Nanobody replacements against a SusE domain-containing protein

This site asks a binder to cover scattered hydrophobic side chains while satisfying the amides, charges and exposed backbone around them. It spans strands and loops of a SusE outer membrane protein domain-containing protein from Flavobacteriia, and the binder is a 119-residue nanobody. All structures and effects on binding here are computed, and none is measured.

Target sequence: MSKYNYTLFLLLFLIISCQEIINEENISNDTIQLLAPTNDAILATKQKISFNWEFLSGATNYQLQIATPNFAAANQIVLDTLIGGNDFAVDSLAAKSYEWRVKGFNSAFETAYTSNAFSVE

Starting nanobody: QVQLVESGGGLVQPGGSLRLSCAASGSLFNILLMGWYRQAPGEQRESVASMFSNGIITYADSVKGRFTISRDNAKNTVALQMNSLKPEDTAVYYCHARRLGFEGSTQYWGQGTQVTVSS

Predicted structure:
Amino acid sequence: MSKYNYTLFLLLFLIISCQEIINEENISNDTIQLLAPTNDAILATKQKISFNWEFLSGATNYQLQIATPNFAAANQIVLDTLIGGNDFAVDSLAAKSYEWRVKGFNSAFETAYTSNAFSVE
Amino acid sequence: QVQLVESGGGLVQPGGSLRLSCAASGSLFNILLMGWYRQAPGEQRESVASMFSNGIITYADSVKGRFTISRDNAKNTVALQMNSLKPEDTAVYYCHARRLGFEGSTQYWGQGTQVTVSS
Repeated sequence: MSKYNYTLFLLLFLIISCQEIINEENISNDTIQLLAPTNDAILATKQKISFNWEFLSGATNYQLQIATPNFAAANQIVLDTLIGGNDFAVDSLAAKSYEWRVKGFNSAFETAYTSNAFSVE
Repeated sequence: QVQLVESGGGLVQPGGSLRLSCAASGSLFNILLMGWYRQAPGEQRESVASMFSNGIITYADSVKGRFTISRDNAKNTVALQMNSLKPEDTAVYYCHARRLGFEGSTQYWGQGTQVTVSS
């Protein structure tokens, strides 16, 4: 009984001594909720295209990227920019397949990208 | 690679002011943000102020209204003007930068400069 109490006591001390070094909200395991275009959306050519996502608590900036046909086999990176809000619009896109993705940042942490595919026809 | 060198630390009385400067050198393309962190002995390292490349600035609540971050793009420097200093501002202050890559970012840290606020 007493030797198990020593073991528990040591584990508690180890936990207490491991403090956070960076004082920022750790968003690295959070996910960006993409709103529009929805995955596999089909959009008309010659129209304004709006990209929207939900704000993430703890994120102060976002990176928005668009690739054609997708990021894994990209022929072109159509857009790569920082956005302080939760939306961005482009005037129009050529009739092709696309992928768009967003990640969030604060000073110390970032999310993974969240992606949707869409096409313009 | 990015190198960051801080200057301007020192000893100051409560209520006094200091101006920290950070010179950045190396590959300065795609810098997401530059800013300042601080750490007192026995404390966690905390964000003080950050400036993103698109102009968004953030401050820790404890320094709002007293500290001002600014940059000089011609000299690739970022500065922290610290006014109305308090003993609790005593810490090592680190210049910090993040460079955007395609998949993620890389963080860079200076060696730190000591700020001591004491009578």

Numbering runs sequentially along each chain, without an antibody scheme. At the start, the binder's CDR1 rests on target Leu82, Phe105 and Ser107, and CDR2 lies around target Asn61. CDR3 stretches from target Gln63 and Gln65 to the loop running from Asn106 to Glu110, while the framework meets target Glu20 through Glu24. Each mutant is built on the best design so far and compared with it.

Leu33Asn in CDR1 with Leu100Tyr in CDR3 may render the binder far less potent, by prediction, than the starting design. Binder Leu33 originally packs on target Ser107, and Leu100 on target Gln63 and Phe105. The mutant has no reliable pose, so its contacts cannot be read and neither replacement can be singled out.

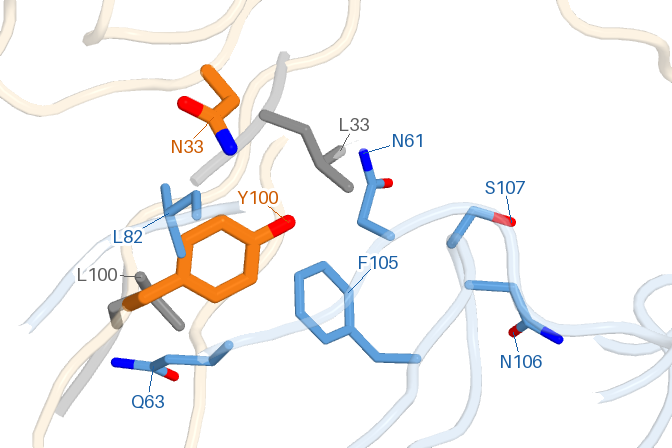
Leu33Asn and Leu100Tyr near target Gln63, Phe105 and Ser107, with old side chains gray, new ones orange and target residues blue. Only one of the repeated predictions is pictured each time, with dashes for its possible hydrogen bonds; a bond that most other predictions lack is treated as absent in the text.

The sequence containing Gln107Val in CDR3 is predicted to bind more loosely. The glutamine hydrogen-bonds to the backbone of target Ala108, whereas valine has no polar group on its side chain and finds no lasting contact. Binder Arg98 picks up a bond to Ala108 but gives up contacts with target Ser107 and Phe109. Position 107 seems to need reach and polarity.

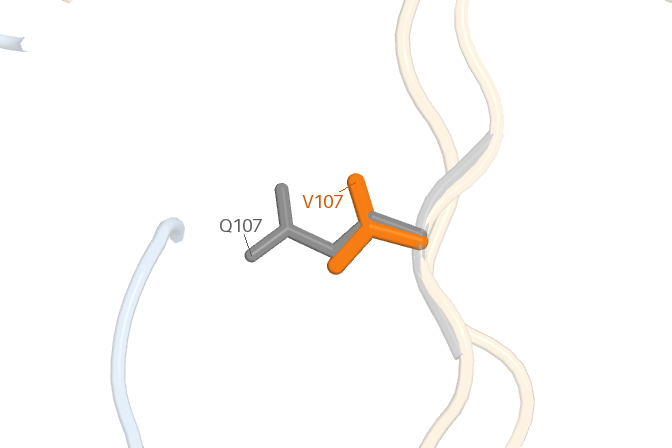
Gln107Val, with the old binder laid onto the new pose and no target residue close enough to draw.

Here Ile56Ser in CDR2 with Leu100Tyr lowers predicted binding. Binder position 56 trades packing on target Gly84 for a hydrogen bond to target Asn61. Tyr100 keeps leucine's contact with target Gln63 but not with Phe105. The new polar bond may not repay the lost packing, though the two effects are not separated.

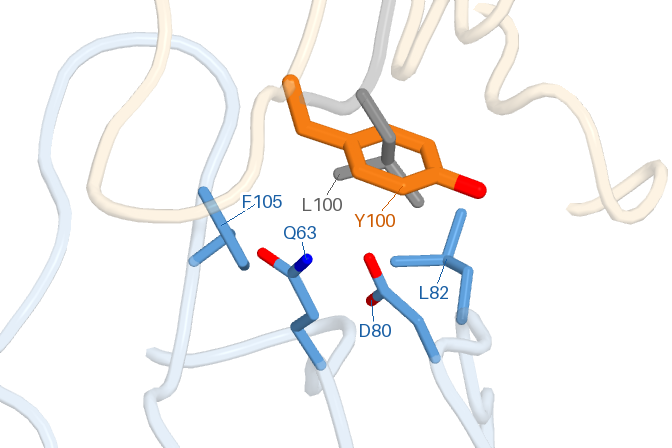
Leu100Tyr among target Gln63, Asp80, Leu82 and Phe105.

The variant with Phe52Trp in CDR2 and Gly104Glu in CDR3, set against the starting design, is a stronger binder in the prediction. Phenylalanine packs on target Asn61 and Asn106, and the larger indole extends this to Thr60, Phe105 and Ser107. Binder position 104 only grazes target Lys103 and Glu110 before and after, while the backbone of binder Gly101 gains a hydrogen bond to target Gln63. Wider aromatic coverage is a plausible cause, but is not isolated. Both replacements are carried forward.

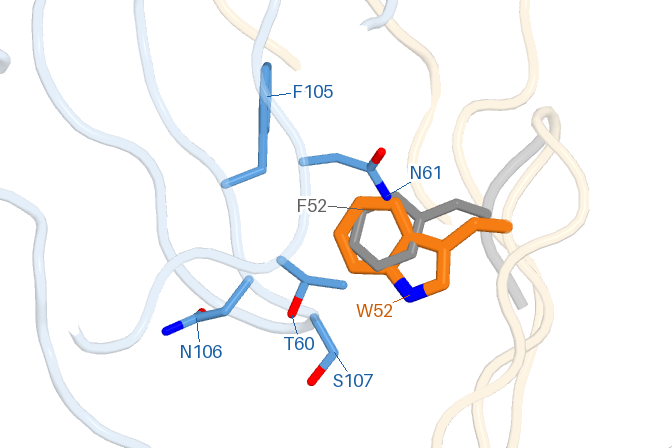
Phe52Trp beside target Thr60, Asn61, Phe105, Asn106 and Ser107.

With Arg98Leu in CDR3, predicted engagement with the target likely remains steady. Arginine forms a salt bridge with target Glu110 and hydrogen bonds to the backbone of target Asn106, Ser107 and Phe109. Leucine loses all of these and just brushes target Phe105 and Asn106. Perhaps that network only repays the cost of stripping water from a charge. Arg98 stays in place.

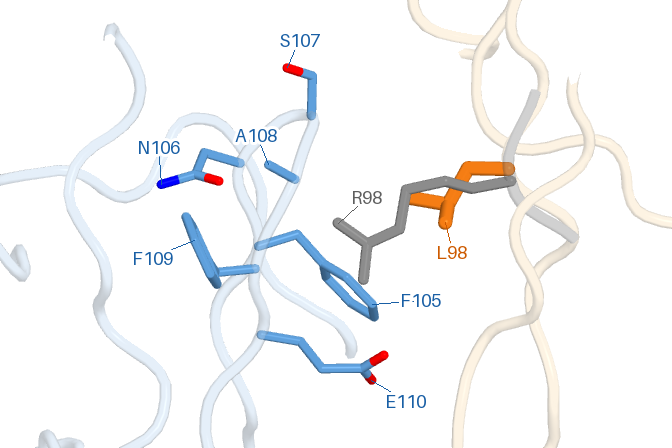
Arg98Leu beside the target stretch from Phe105 to Glu110.

Ser53His in CDR2 with Ser105Asn in CDR3 may make the binder far less potent in the model than the best design so far. Binder Ser53 lies at the edge of target Leu82, and binder Ser105 bonds to target Glu110 through both backbone and hydroxyl. Both new side chains are larger and might crowd the interface, but without a dependable pose the cause remains open.

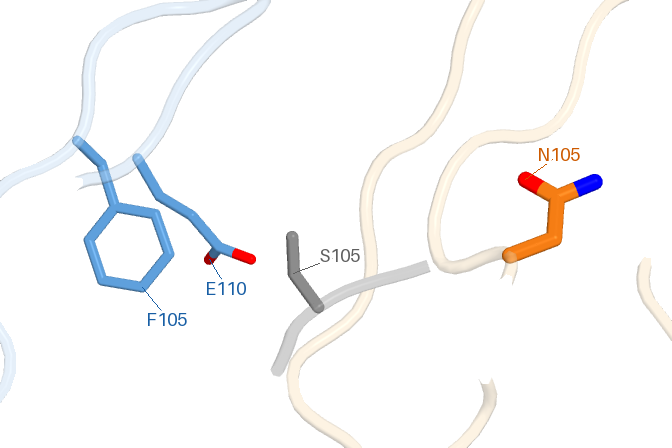
Ser105Asn near target Phe105 and Glu110, with the variant laid onto the earlier design's pose.

The sequence containing Ile56Val is predicted to bind about as tightly as before. In this background, binder Ile56 only skims target Thr60, Asn61 and Gly84, and valine still skims the first two. The missing carbon appears to contribute little, and isoleucine is retained.

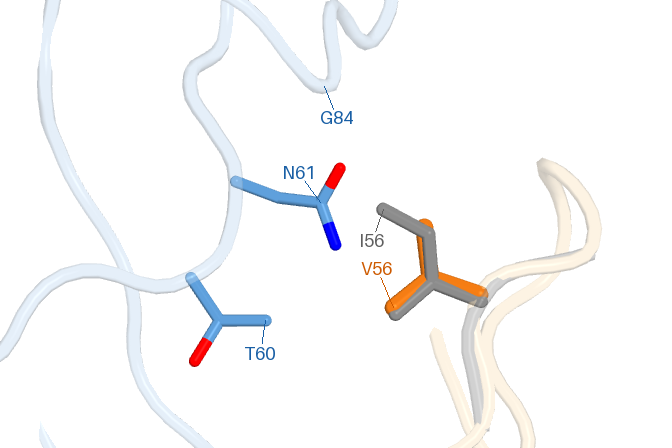
Ile56Val near target Thr60, Asn61 and Gly84.

Here Leu100Val with Ser105Gly, both in CDR3, lowers predicted binding sharply. The shorter valine hardly reaches target Gln63 and leaves target Phe105. Glycine loses both of serine's bonds to target Glu110, and binder Gly101 loses its bond to Gln63. Less reach and more flexibility probably loosen the loop at two points.

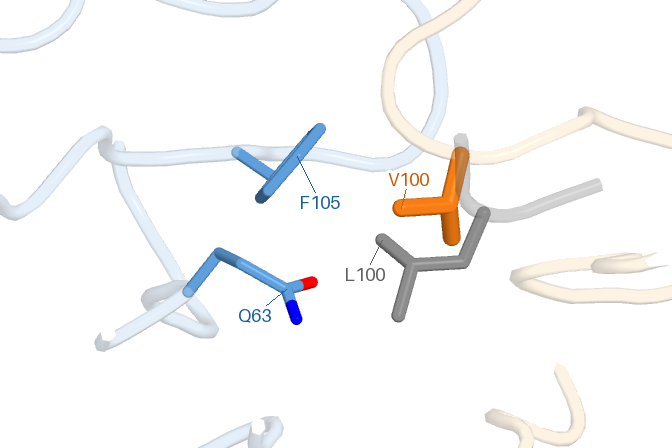
Leu100Val beside target Gln63 and Phe105.

The variant with Leu100Val and Ser105Lys, set against the best design so far, is predicted to be a much weaker binder. Valine holds neither target Gln63 nor Phe105. Lysine could in principle pair with target Glu110, yet it makes no persistent contact where serine makes two bonds. Opposite charge does not ensure suitable geometry, although the shared valine could account for much of both this loss and the previous one.

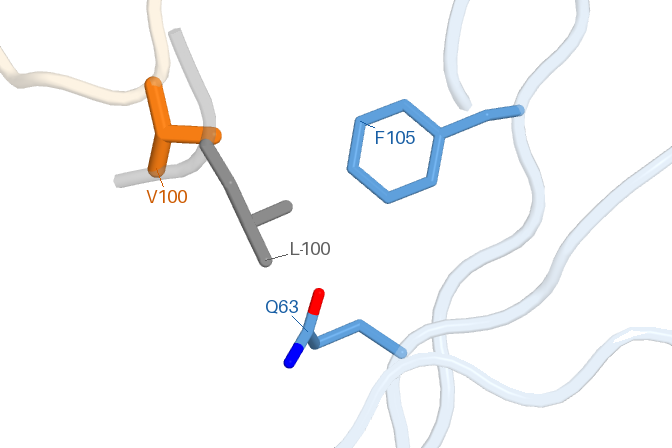
Leu100Val, from the mutant carrying Ser105Lys, near target Gln63 and Phe105.

The Leu100His variant's computed engagement likely holds steady. Histidine keeps the packing on target Gln63 and exchanges the Phe105 contact for a hydrogen bond to target Asp80. Backbone bonds from binder Gly101 and Phe102 also go. The trade seems even, suggesting that position 100 need not be purely hydrophobic. Leucine remains.

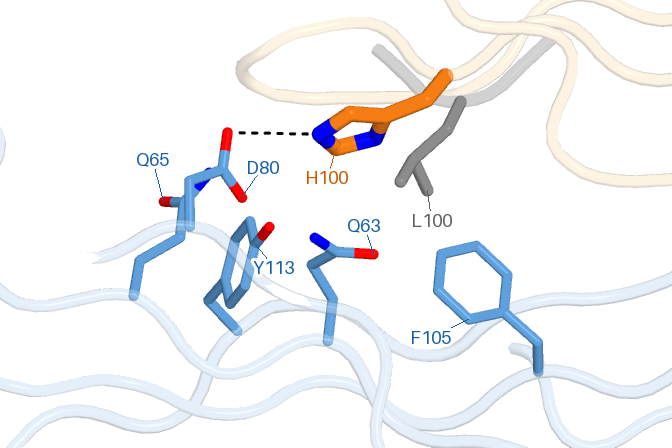
Leu100His among target Gln63, Gln65, Asp80, Phe105 and Tyr113.

Arg99Gln with Phe102Leu, both in CDR3, may render the binder more potent, according to the prediction. Binder position 99 has no stable target contact in either form. Phe102 packs on target Gln65, Phe71 and Ile77, with backbone bonds to Gln65 and Tyr113, whereas Leu102 has only a backbone bond to target Arg101. Binder Arg98 now packs on target Phe105. The lost packing does not explain a gain, but the loop may sit more comfortably, or benefit from less positive charge near target Arg101 and Lys103. Both replacements join the best design so far.

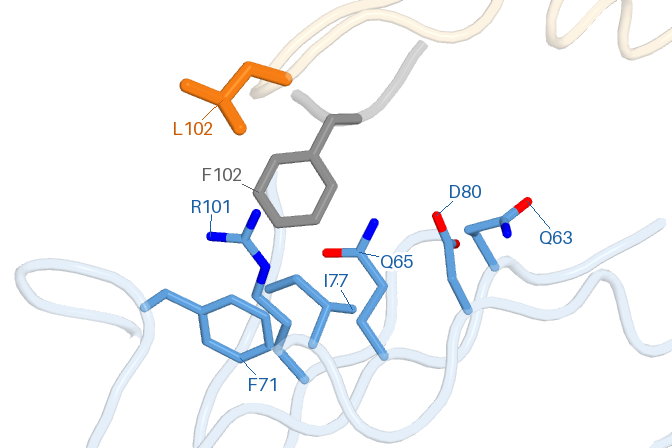
Phe102Leu with target Gln65, Phe71, Ile77 and Arg101 among the surrounding residues.

The sequence containing Leu32Tyr in CDR1 and Ile56Thr is predicted to bind far more loosely. Binder Leu32 bridges target Leu82 and Phe105, while tyrosine holds only Phe105. Threonine, like isoleucine, makes glancing contact with target Thr60 and Asn61. Since position 56 is peripheral and tolerates valine, a poor fit of the bulky phenol is the likelier cause, though it is not tested alone.

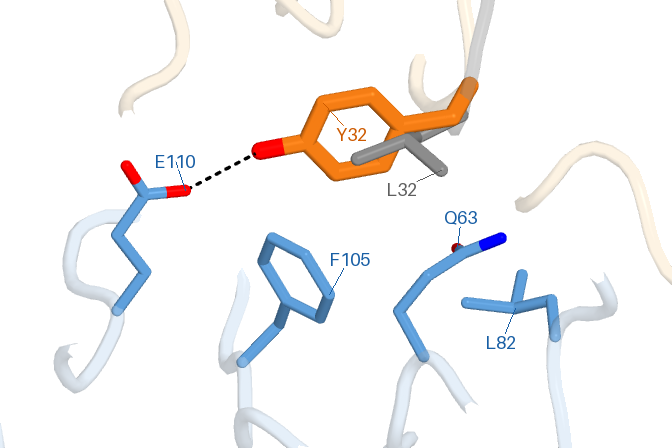
Leu32Tyr near target Gln63, Leu82, Phe105 and Glu110.

Here Arg98Gln keeps predicted binding about level. Glutamine gives up the salt bridge to target Glu110, the backbone bonds and the packing on target Phe105 and Phe109, leaving only faint contacts. Binder Tyr37 gains a bond to the backbone of target Ser107, which may compensate. Arginine's network again looks dispensable, but the replacement is not kept.

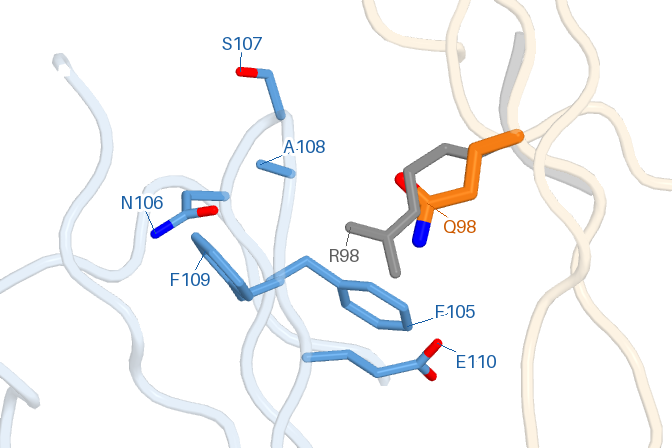
Arg98Gln alongside target Phe105, Asn106, Ser107, Phe109 and Glu110.

The variant with Asn54Asp in CDR2 and Arg98Lys is a weaker predicted binder than the best design so far. Aspartate preserves the hydrogen bond to target Asn61 and the packing on target Leu82. Lysine keeps the Glu110 salt bridge and two backbone bonds, but loses the bond to target Ser107 and the packing on both target phenylalanines. As position 98 tolerates greater losses, a new charge against Leu82 is a reasonable but unconfirmed suspect.

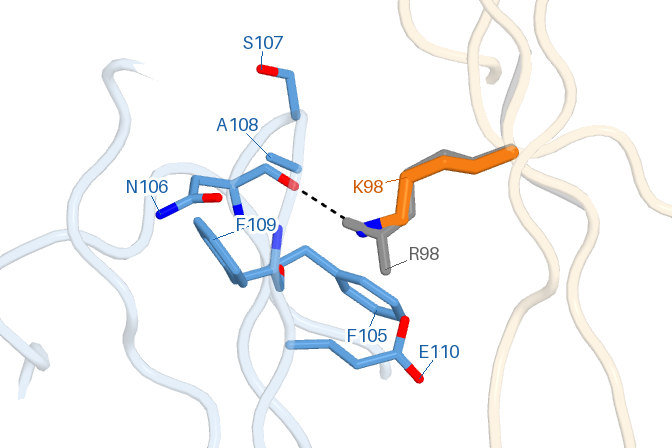
Arg98Lys facing the target segment from Phe105 to Glu110.

With Asn54Met, predicted engagement likely fades steeply. Methionine loses the hydrogen bond to target Asn61 and scarcely meets target Leu82. Binder Trp52 also comes away from target Thr60, and binder Leu100 shifts from target Gln63 to Phase105's position on the neighbouring strand, packing on target Phe105. This single replacement suggests that the short amide helps seat CDR2.

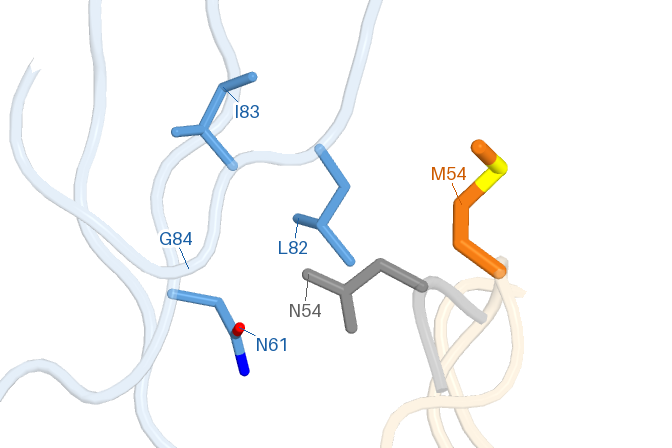
Asn54Met near target Asn61, Leu82, Ile83 and Gly84.

Trp52Phe with Glu104Pro may leave the binder about equally potent in the model. Phenylalanine keeps target Asn61, Phe105 and Asn106 but releases Thr60 and Ser107. Proline packs on target Glu110, which glutamate only grazes. That contact or a stiffer loop may offset the smaller ring, or the ring's size may matter little here. Neither replacement is kept.

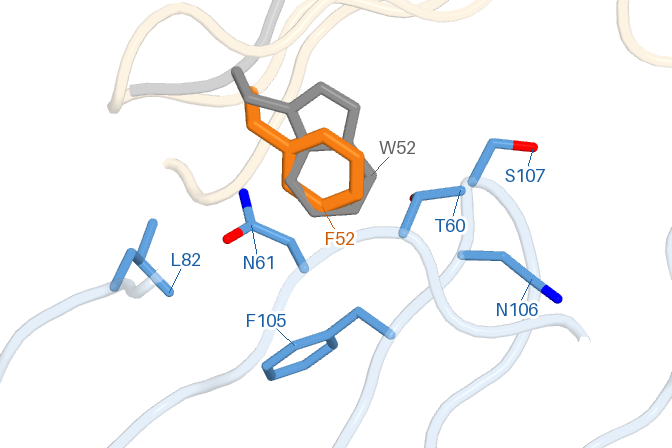
Trp52Phe among target Thr60, Asn61, Phe105, Asn106 and Ser107.

The sequence containing Trp52Phe and Leu102Phe is expected to bind more loosely. Binder position 52 now covers only target Asn61 and Asn106. Phe102 regains target Phe71 and Ile77 but loses the backbone bond to target Arg101. Restoring that aromatic packing is not enough, which fits a preference for Trp52, Leu102 or both.

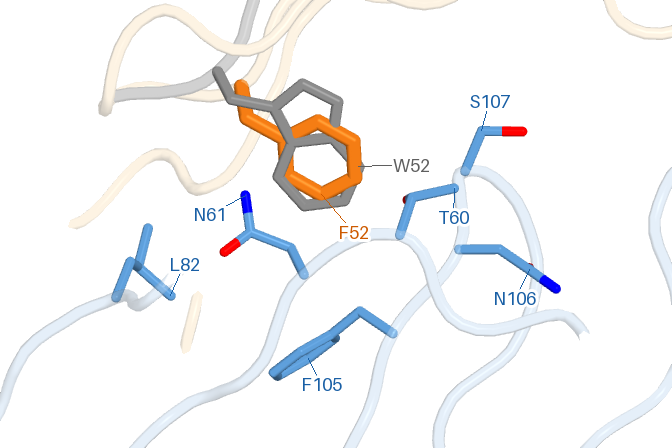
Trp52Phe, from the mutant carrying Leu102Phe, near target Asn61, Phe105 and Asn106.

Here Trp52Tyr with Asn54Gln lowers predicted binding. Tyrosine packs on target Thr60, Asn61 and Asn106 and bonds to the backbone of Ser107, but misses Phe105. Glutamine keeps both of asparagine's contacts, while binder Arg45 loses backbone bonds to target Ile21 and Asn23. The local contacts explain little, though the longer amide or the lost Phe105 contact could shift the fit.

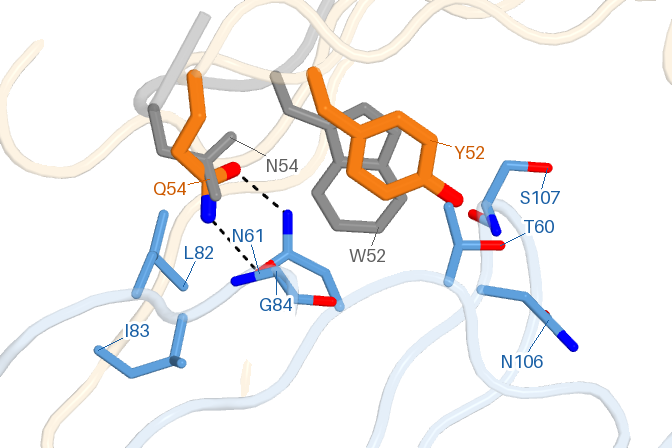
Trp52Tyr and Asn54Gln near target Thr60, Asn61, Leu82, Asn106 and Ser107.

The Arg98Leu variant, set against the best design so far, is predicted to be a stronger binder. Arginine's salt bridge and backbone bonds disappear, but leucine now packs on target Phe105. Binder Leu33, Tyr37 and Ser47 all gain contacts with target Ser107, while Trp52 releases it. The same replacement is neutral before Gln99 and Leu102 arrive, so that pair apparently creates a setting in which a nonpolar side chain pays. Leu98 is kept.

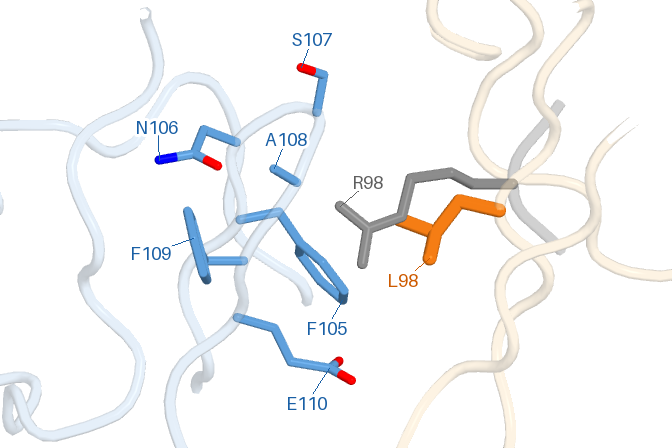
Arg98Leu, in the background containing Gln99 and Leu102, beside target Phe105 through Glu110.

The best design overall carries Phe52Trp, Arg98Leu, Arg99Gln, Phe102Leu and Gly104Glu. It is predicted to bind far better than the start, with a confidently modelled interface.

Final nanobody: QVQLVESGGGLVQPGGSLRLSCAASGSLFNILLMGWYRQAPGEQRESVASMWSNGIITYADSVKGRFTISRDNAKNTVALQMNSLKPEDTAVYYCHALQLGLEESTQYWGQGTQVTVSS

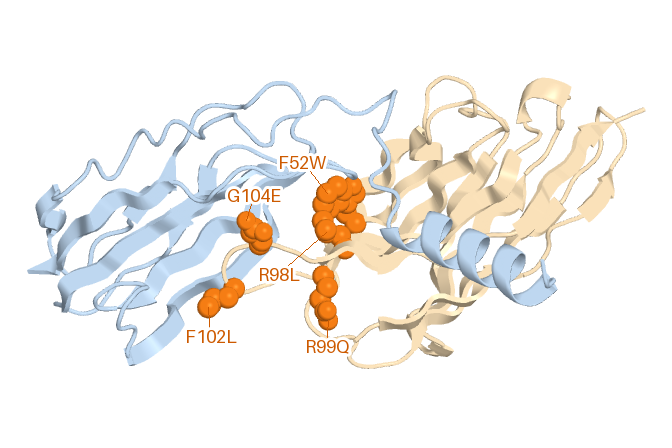
The final complex, with the target pale blue, the binder pale orange and side chains that differ from the start as orange spheres.

The predictions favor nonpolar cover for target Phe105, supplied by binder Leu32, Trp52 and Leu98. Leu32 also reaches target Leu82, and Trp52 spreads over target Thr60, Asn61 and Asn106, although phenylalanine serves when paired with Pro104. Leucine's advantage at 98 appears only alongside Gln99 and Leu102. Binder position 100 suits leucine or histidine against target Gln63, and position 56 accepts isoleucine or valine.

Around that centre, the predictions favor neutral polar side chains: binder Asn54 for target Asn61, binder Ser105 for target Glu110, and binder Gln107 for the backbone of target Ala108. Binder Tyr37 and Ser47 hold target Ser107, and binder Glu103 pairs with target Arg101, though these positions are never varied. The clearest things to avoid are methionine at 54 and valine at 107. Tyrosine at 32, tyrosine or valine at 100, aspartate or glutamine at 54, and any of the replacements tried at 105 also look unfavorable, but that evidence comes only from paired changes.